# Design review: a nanobody against Aliivibrio DOPA 4,5-dioxygenase

Target, DOPA 4,5-dioxygenase from Aliivibrio: MPQLDIHGYHIHVYFDESNIDYAIALTESVHKEYGYELGRINKKPVGPHPVWSRQVSFKQENYDEVLTYLTLHQNGLSILIHPLTDDEYLDHTQSAVWLGTPLKLDISIFTKK

Starting nanobody, numbered sequentially along the chain: QVQLVESGGGLVQPGGSLRLSCAASGFTSGGMSGYTMGWFRQAPGQGLEAVAAIFPFADIPYYADSVKGRFTISRDNSKNTLYLQMNSLRAEDTAVYYCAAALNVKRVLPGDFAYWGQGTLVTVSS

In silico complex, binder last:
């Protein structure tokens, strides 16, 4: 198996008009407790993300706490957790963790035709 | 029936602080902790706007941008009491403040809250 260095983690919290205030509150809570960077509130698909989303970046040392926190408080939201490595395709596929209902990401941006 | 009674309003100078309380009763089993509790306000001639909310169980807070860093929402589930600590008050914070409660909401909009208090007036003036 190839060895990949993990440089950190992203979470992506997905939402729509019906639950955006909870999603914003959750991302701000996670960022306050465990994160080092809080992303923009995206009210449109961006990159591989097919719906509205917000990113929080956190370090590998906080992975257990972040996973535990999100598992208890995801409240019906779809949440993607993925490592940051040199292989973005694997980061968003094999190495990804989903809480709630997984979404179909646009992974074509990571592959060659 | 759920009943909500606000208190702690009054006259305060700009830069000052007030602490609002909302005494709640009539919740079914589990008390206040299973509800989303919120504070809304209405300035003269304007509609209701969200100020802050606290989502159930983990007490995850929500704040309107206009109050972030200045206001703190909290609750004491053993006393069925919701609080709003308002610091660094400004003239634009002048309004009637309402306590509200809801089940199963993920937005902080007035129309999604089922139970309302009578309101307490906060006036921020020199």
């Amino acid at each position: 198996m190839p060895q990949l260095d993990i440089h950190g983690y992203h979470i992506h919290v997905y939402f729509d008009e019906s639950n955006i205030d909870y999603a914003i509150a959750l991302t701000e809570s996670v960022h306050k407790e465990y994160g080092y960077e809080l992303g923009r509130i995206n009210k449109k698909p961006v990159g591989p993300h097919p719906v509205w989303s917000r990113q929080v970046s956190f370090k590998q040392e906080n992975y257990d706490e972040v996973l535990t926190y999100l598992t208890l408080h995801q409240n019906g939201l779809s949440i993607l957790i993925h490592p940051l490595t040199d292989d973005e395709y694997l980061d968003h596929t094999q190495s990804a963790v989903w809480l709630g209902t997984p979404l179909k990401l646009d992974i074509s941006i990571f592959t060659k035709k | 029936q759920v009943q909500l009674v606000e208190s702690g309003g009054g006259l305060v100078q700009p830069g000052g602080s007030l602490r609002l309380s909302c005494a709640a009763s009539g919740f079914t089993s589990g008390g206040m902790s299973g509800y989303t509790m919120g504070w809304f306000r209405q300035a003269p001639g304007q509609g209701l706007e969200a100020v802050a909310a606290i989502f159930p169980f983990a007490d995850i807070p929500y704040y309107a941008d206009s109050v972030k860093g200045r206001f703190t929402i909290s609750r004491d589930n053993s006393k069925n009491t919701l609080y709003l600590q308002m610091n660094s008050l400004r003239a634009e914070d002048t309004a009637v403040y309402y306590c509200a409660a809801a089940l199963n909401v993920k937005r902080v909009l007035p129309g999604d809250f089922a139970y309302w208090g009578q309101g307490t007036l906060v006036t921020v003036s020199s």

All structures and changes in binding described here were computed predictions, and none was checked by experiment.

## 1. Candidate L103E

With L103E, the predicted association with the target seemed to improve. Neither leucine nor glutamate made a steady target contact from this CDR3 position, so the contacts did not explain the gain from trading a hydrophobic side chain for an acidic one. L103E entered the parent sequence, the best design so far and the basis for the next candidate.

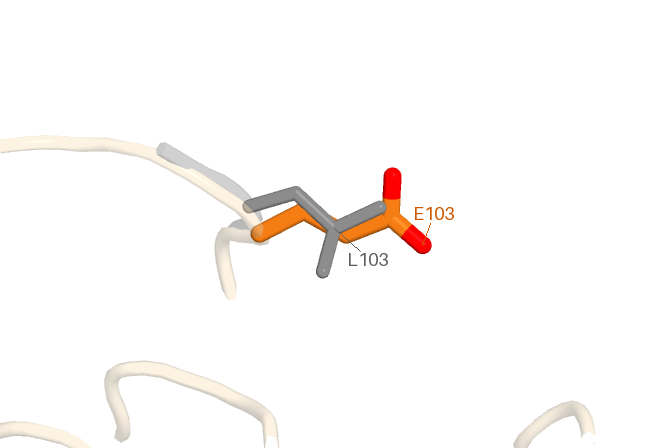
L103E, with no target residue near enough to draw; close-ups show the old side chain in gray, the new one in orange and target residues in blue. Only one of the repeated predictions is pictured each time, with dashes for its possible hydrogen bonds; the text follows the consensus of the predictions, so the two can differ.

## 2. Candidate R107K

R107K was flagged as possibly making no difference to predicted affinity. In CDR3, arginine had rested against target S18, whereas lysine lay along target E17, I20 and D21 and formed a salt bridge with E17. Either positive side chain apparently suited this acidic patch in this background. The parent sequence kept R107.

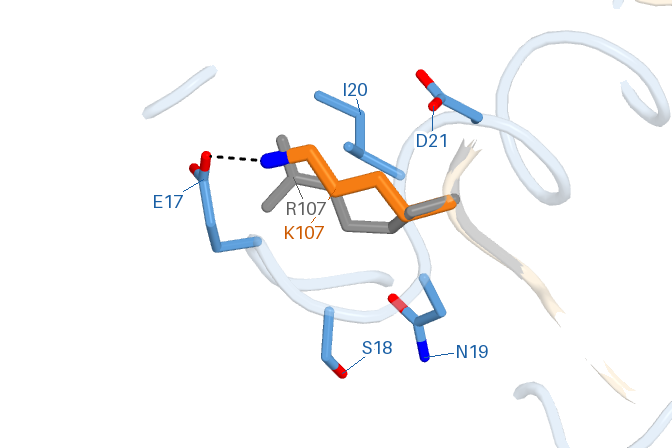
R107K beside target E17, S18, N19, I20 and D21.

## 3. Candidate F55Y

Applied to the parent sequence, F55Y was predicted to disfavor binding. The CDR2 phenylalanine had covered D21, Y22 and A25 on a target helix, and tyrosine lost the D21 contact. Binder K106 also lost its backbone hydrogen bond to D21, and binder V108 its packing there, although binder R107 gained a salt bridge to it. The added hydroxyl may have disturbed the fit around this aspartate. F55 stayed.

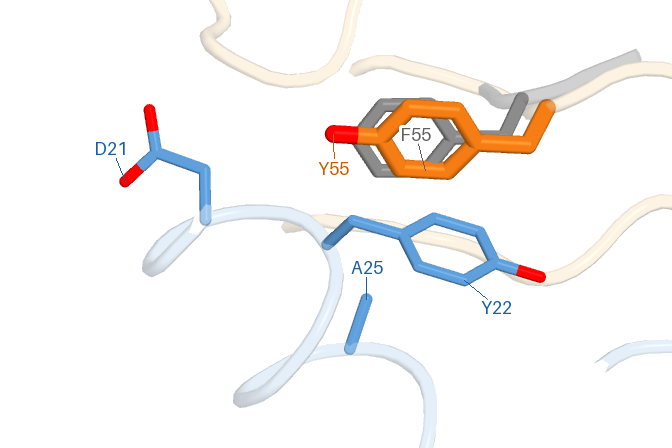
F55Y with target D21, Y22 and A25.

## 4. Candidate D112Y

With D112Y, the modelled association appeared to improve greatly. The CDR3 aspartate had made no steady contact, and tyrosine only grazed target S18. Elsewhere, binder N104 gained a hydrogen bond to target N75 and binder R107 a salt bridge to target D21, while the binder's framework K68 lost its bridge to target E28. The benefit may have been indirect, through a better-seated CDR3 or less negative charge near an acidic surface. D112Y was carried forward.

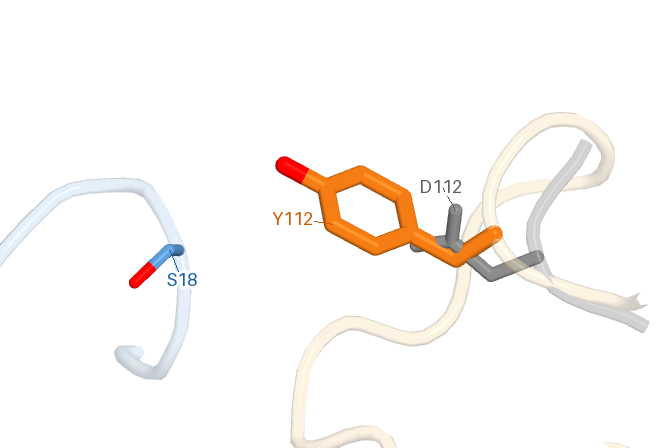
D112Y near target S18.

## 5. Candidate P61A/K106S

P61A/K106S raised a flag for a possible loss of computed affinity. Binder position 61 only brushed target A25 with either residue. In CDR3, serine kept the backbone hydrogen bonds to target D21 and Y22, but lacked lysine's packing against Y22 and N75 and its hydrogen bond to the N75 backbone. Binder N104 lost its bond to N75 too. The shorter reach of serine was a plausible cause, though neither replacement was isolated. Both were dropped.

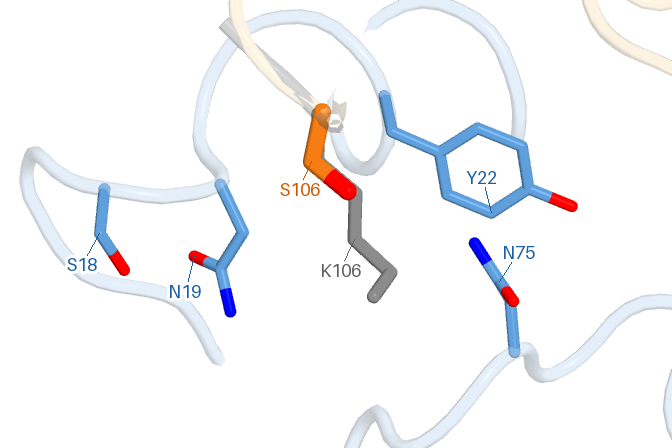
K106S among target S18, N19, Y22 and N75.

## 6. Candidate K106G

Introduced alone, K106G disfavored binding in the prediction. Glycine preserved the main-chain hydrogen bonds with target D21 and Y22, but gave up the packing against target N19, Y22 and N75 and the bond to the N75 backbone. This suggested that the lysine side chain itself contributed, its long aliphatic stem supplying contact surface and its amine a hydrogen-bond donor. K106 was retained.

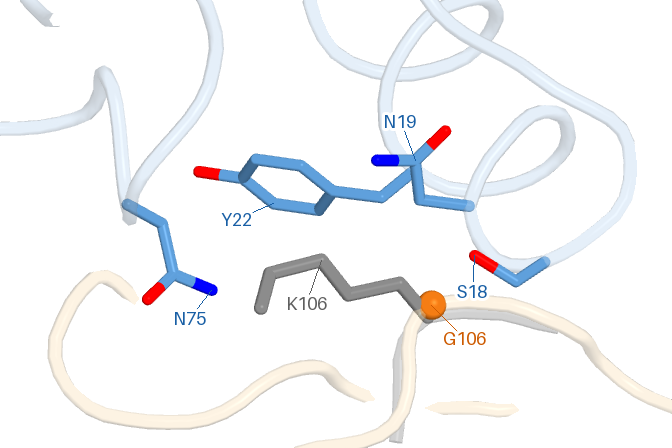
K106G with target S18, N19, Y22 and N75.

## 7. Candidate I60V/R107K

With I60V/R107K, the predicted association seemed to deteriorate sharply. In CDR2, valine kept isoleucine's contacts with target Y22 and A25 and added H73. Binder R107 by now bridged both target E17 and D21, bonded to the E17 backbone and touched I20; lysine kept only the E17 bridge and packing against D21.

R107K had been neutral earlier, but arginine's broad guanidinium group now had more interactions to lose. I60V could also have contributed, and neither replacement was kept.

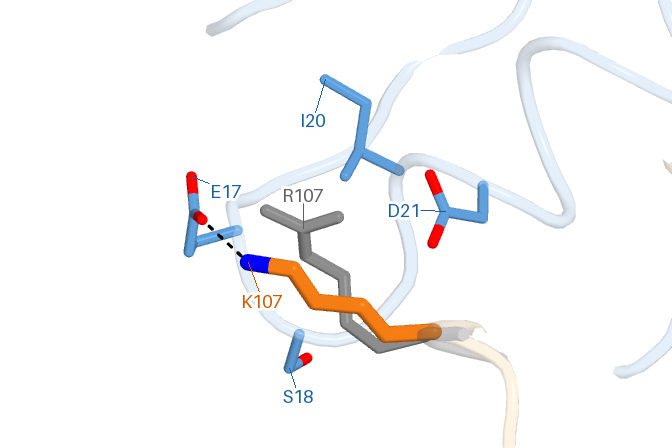
R107K beside target E17, S18, I20 and D21.

## 8. Candidate A58S/R107P

The prediction flagged A58S/R107P for a possible large loss of affinity. In CDR2, serine exchanged alanine's contact with target H73 for packing and a hydrogen bond at target Y22. Proline at binder 107 touched only target S18, leaving none of arginine's interactions with E17, I20 and D21. Losing the charge and constraining the loop probably hurt, although the pairing left each share uncertain. The parent sequence was unchanged.

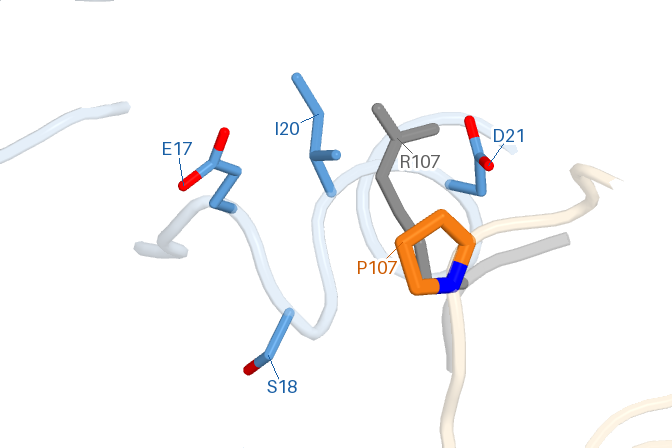
R107P with target E17, S18, I20 and D21.

## 9. Candidate I60H/R107H

Applied to the parent sequence, I60H/R107H was predicted to disfavor binding strongly. The candidate could not be placed reliably on the target, so no new contacts could explain the result. On chemical grounds, histidine was a more polar partner than isoleucine for target Y22 and A25, and a shorter, mostly uncharged substitute for arginine near target E17 and D21. Both replacements were discarded.

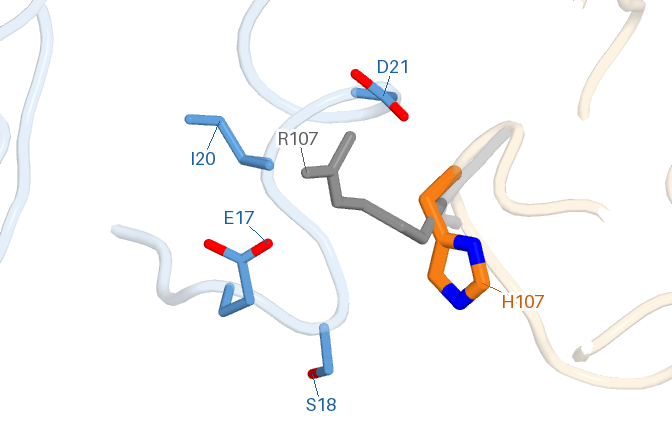
R107H, with the variant laid onto the earlier design's pose, beside target E17, S18, I20 and D21.

## 10. Candidate S29F/A58V

With S29F/A58V, the computed association seemed to improve. Binder position 29, in CDR1, had no steady contact before or after. At binder 58, alanine had touched target H73, whereas valine settled against target Y22 and L26 in a shifted pose.

Binder F57 gained a backbone hydrogen bond to target H73, and binder D59 bonded to target S29 while coming near the like charge of target E33. Binder I60 left target Y22. Better hydrophobic filling by valine was a reasonable inference, but S29F could not be excluded. Both joined the parent sequence.

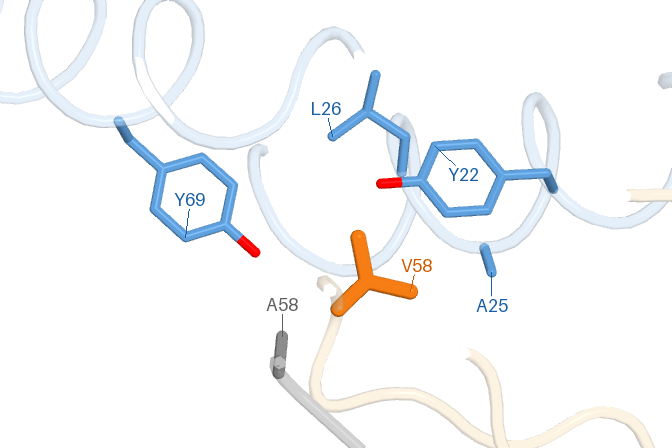
A58V, with the old binder laid onto the new pose, among target Y22, A25, L26 and Y69.

## 11. Candidate I60R

I60R drew a flag for a possible steep fall in predicted affinity. Isoleucine had lain across target A25, E28 and S29. Arginine kept A25 and E28, lost S29 and formed no salt bridge despite the adjacent glutamate. This helix face appeared to prefer a compact hydrophobic group to a long, charged one. I60 stayed.

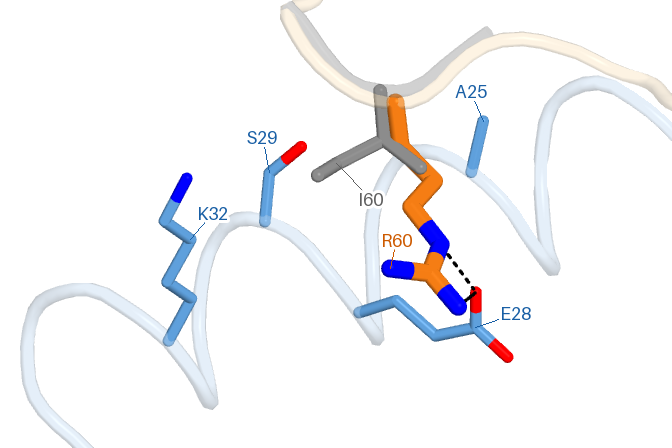
I60R near target A25, E28, S29 and K32.

## 12. Candidate F57Y/K106S

Together, F57Y/K106S strongly disfavored modelled binding. In CDR2, tyrosine leaned on target H73 but lacked phenylalanine's backbone hydrogen bond to it and its contact with target N75. Serine at binder 106 held on to target N19, D21 and Y22 but again failed to reach N75. Both positions thus withdrew from the same target loop residue, which may have accounted for the size of the loss. Neither replacement was adopted.

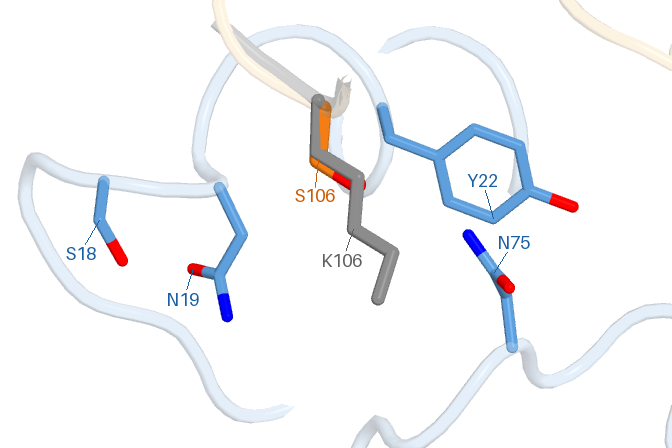
K106S beside target S18, N19, Y22 and N75.

## 13. Candidate N104Q/Y112F

With N104Q/Y112F, the predicted association appeared to weaken greatly. Glutamine, one methylene longer than asparagine, lost the hydrogen bond to target N75, and phenylalanine lost tyrosine's faint contact with target S18. Binder F57 also came away from N75. A misplaced amide was a plausible explanation, but the missing hydroxyl was not tested separately. The parent sequence kept N104 and Y112.

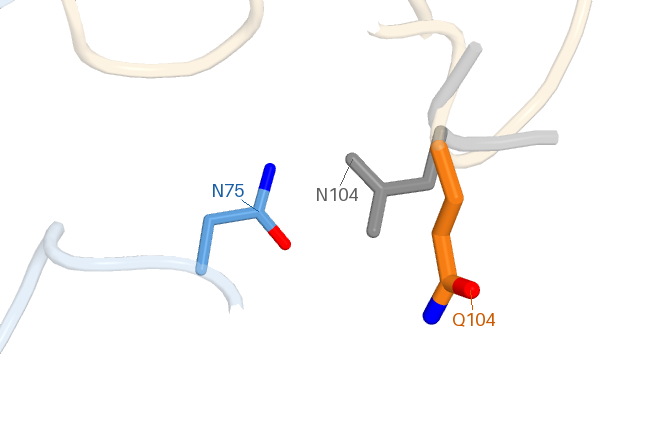
N104Q with target N75.

## 14. Candidate F55L/V58A

F55L/V58A was flagged for a possible large drop in computed affinity. Leucine touched target Y22 and A25 but no longer D21, and alanine met target S29 instead of Y22 and L26. Binder F57 moved from target H73 and N75 to A25, L26 and S29, and binder D59 lost its hydrogen bond to target S29. Shrinking both hydrophobic side chains seemed to let CDR2 slip into a poorer arrangement. The pair was set aside.

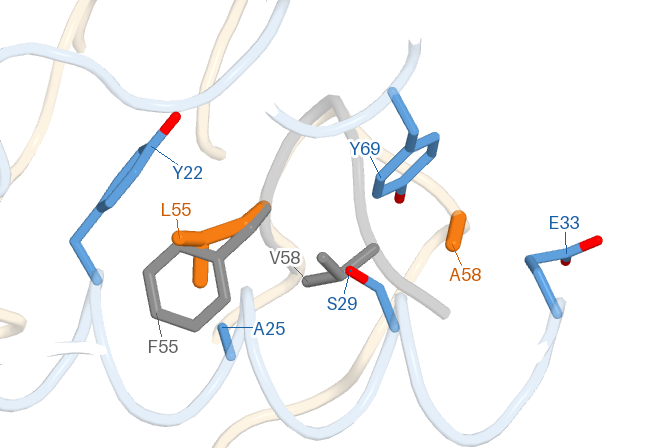
F55L/V58A, with the old binder laid onto the new pose, among target Y22, A25, S29, E33 and Y69.

## 15. Candidate F55Y/Y112R

Applied to the parent sequence, F55Y/Y112R was expected to disfavor binding. This time tyrosine at binder 55 preserved the contacts with target D21, Y22 and A25. Arginine at binder 112 turned a light touch on target S18 into a hydrogen bond to its backbone, while binder R107 lost contact with S18. These changes did not clearly explain the decline, though it agreed with the result for F55Y alone. Neither was carried forward.

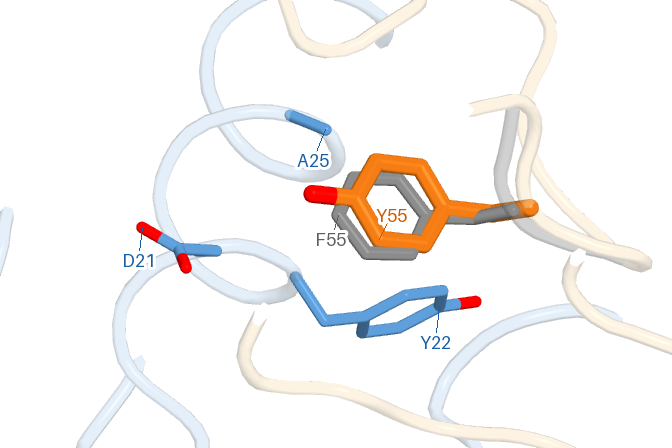
F55Y beside target D21, Y22 and A25.

## 16. Candidate R107Y

With R107Y, the modelled association seemed to deteriorate severely. Tyrosine spread over target E17, S18, I20 and D21 and hydrogen-bonded to E17, but could not reproduce arginine's salt bridges to E17 and D21. This single replacement suggested that covering the acidic patch was no substitute for complementing its charge. R107 remained.

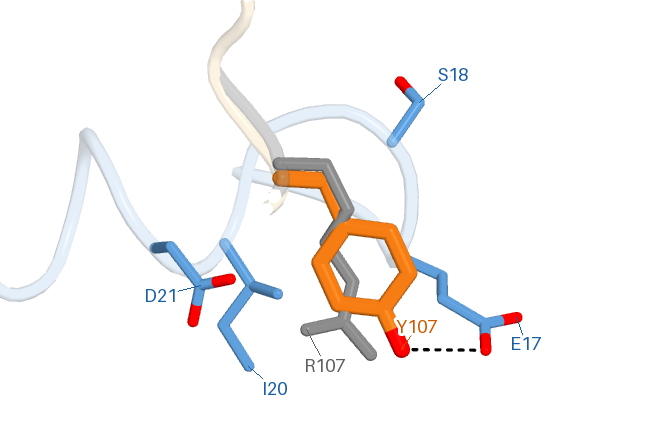
R107Y with target E17, S18, I20 and D21.

## 17. Candidate V58G/K106T

The flag on V58G/K106T was a possible large loss of predicted affinity. Glycine gave up valine's contacts with target Y22 and L26 and merely skimmed Y69. Threonine bonded to the backbone of target S18, but lost the main-chain bond with D21, the packing against Y22 and all contact with N75. Binder F57 and D59 changed contacts as they had with F55L/V58A, hinting that bulk at position 58 helped position CDR2. The two effects could not be separated, and both replacements were dropped.

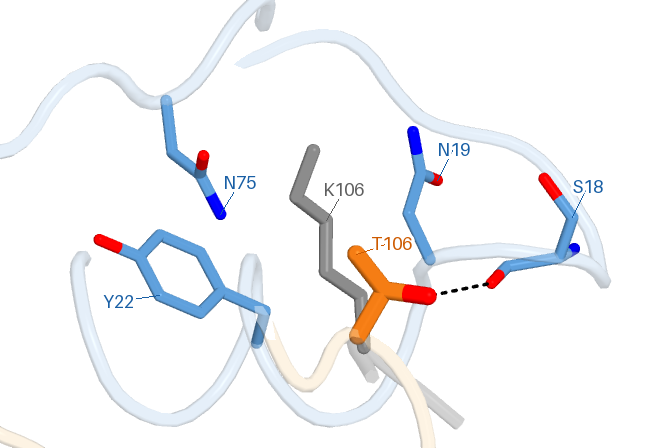
K106T among target S18, N19, Y22 and N75.

## The best design and what the predictions favor

Candidate 10 was the best overall, carrying S29F/A58V/L103E/D112Y, and was predicted to bind far better than the start.

Final sequence: QVQLVESGGGLVQPGGSLRLSCAASGFTFGGMSGYTMGWFRQAPGQGLEAVAAIFPFVDIPYYADSVKGRFTISRDNSKNTLYLQMNSLRAEDTAVYYCAAAENVKRVLPGYFAYWGQGTLVTVSS

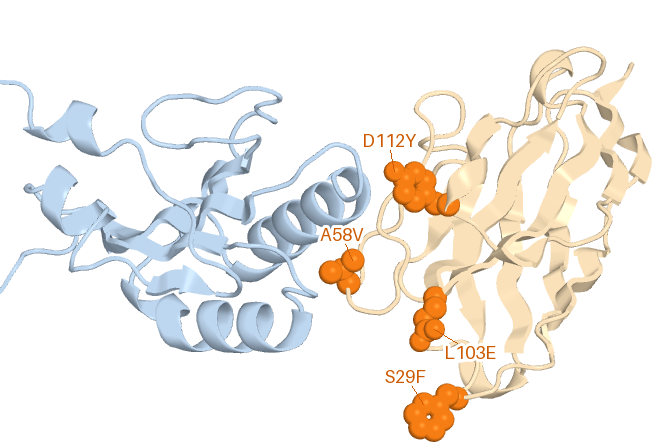
The whole final complex, with the target in pale blue, the binder in pale orange and side chains that differ from the start as orange spheres.

In the binder's CDR3, the predictions favor long, positive side chains: R107 to pair with target E17 and D21, and K106 to lie along target N19 and Y22 and reach N75. Binder N104 offers a short amide to N75, while the backbones of binder K106 and V108 bond to the start of the target helix. Glutamate at binder 103 and tyrosine at 112 are also favored, despite little or no direct contact.

In CDR2, they favor hydrophobic side chains along that helix: F55 over target D21, Y22 and A25, V58 against Y22 and L26, and I60 across A25, E28 and S29. The gain with V58 came only alongside binder F29. Binder F57 engages target H73 and N75, and binder Y62 touches target D21. Binder D59 bonds to target S29 and bridges to K32, but sits near the like charge of E33 and was never varied.

The predictions argue against removing the positive charge at binder 107, shortening 106, adding a hydroxyl at 55 or placing arginine at 60. They also disfavor smaller side chains at 55 and 58 and changes that release target N75 from binder 57 or 104, although that evidence came from paired replacements.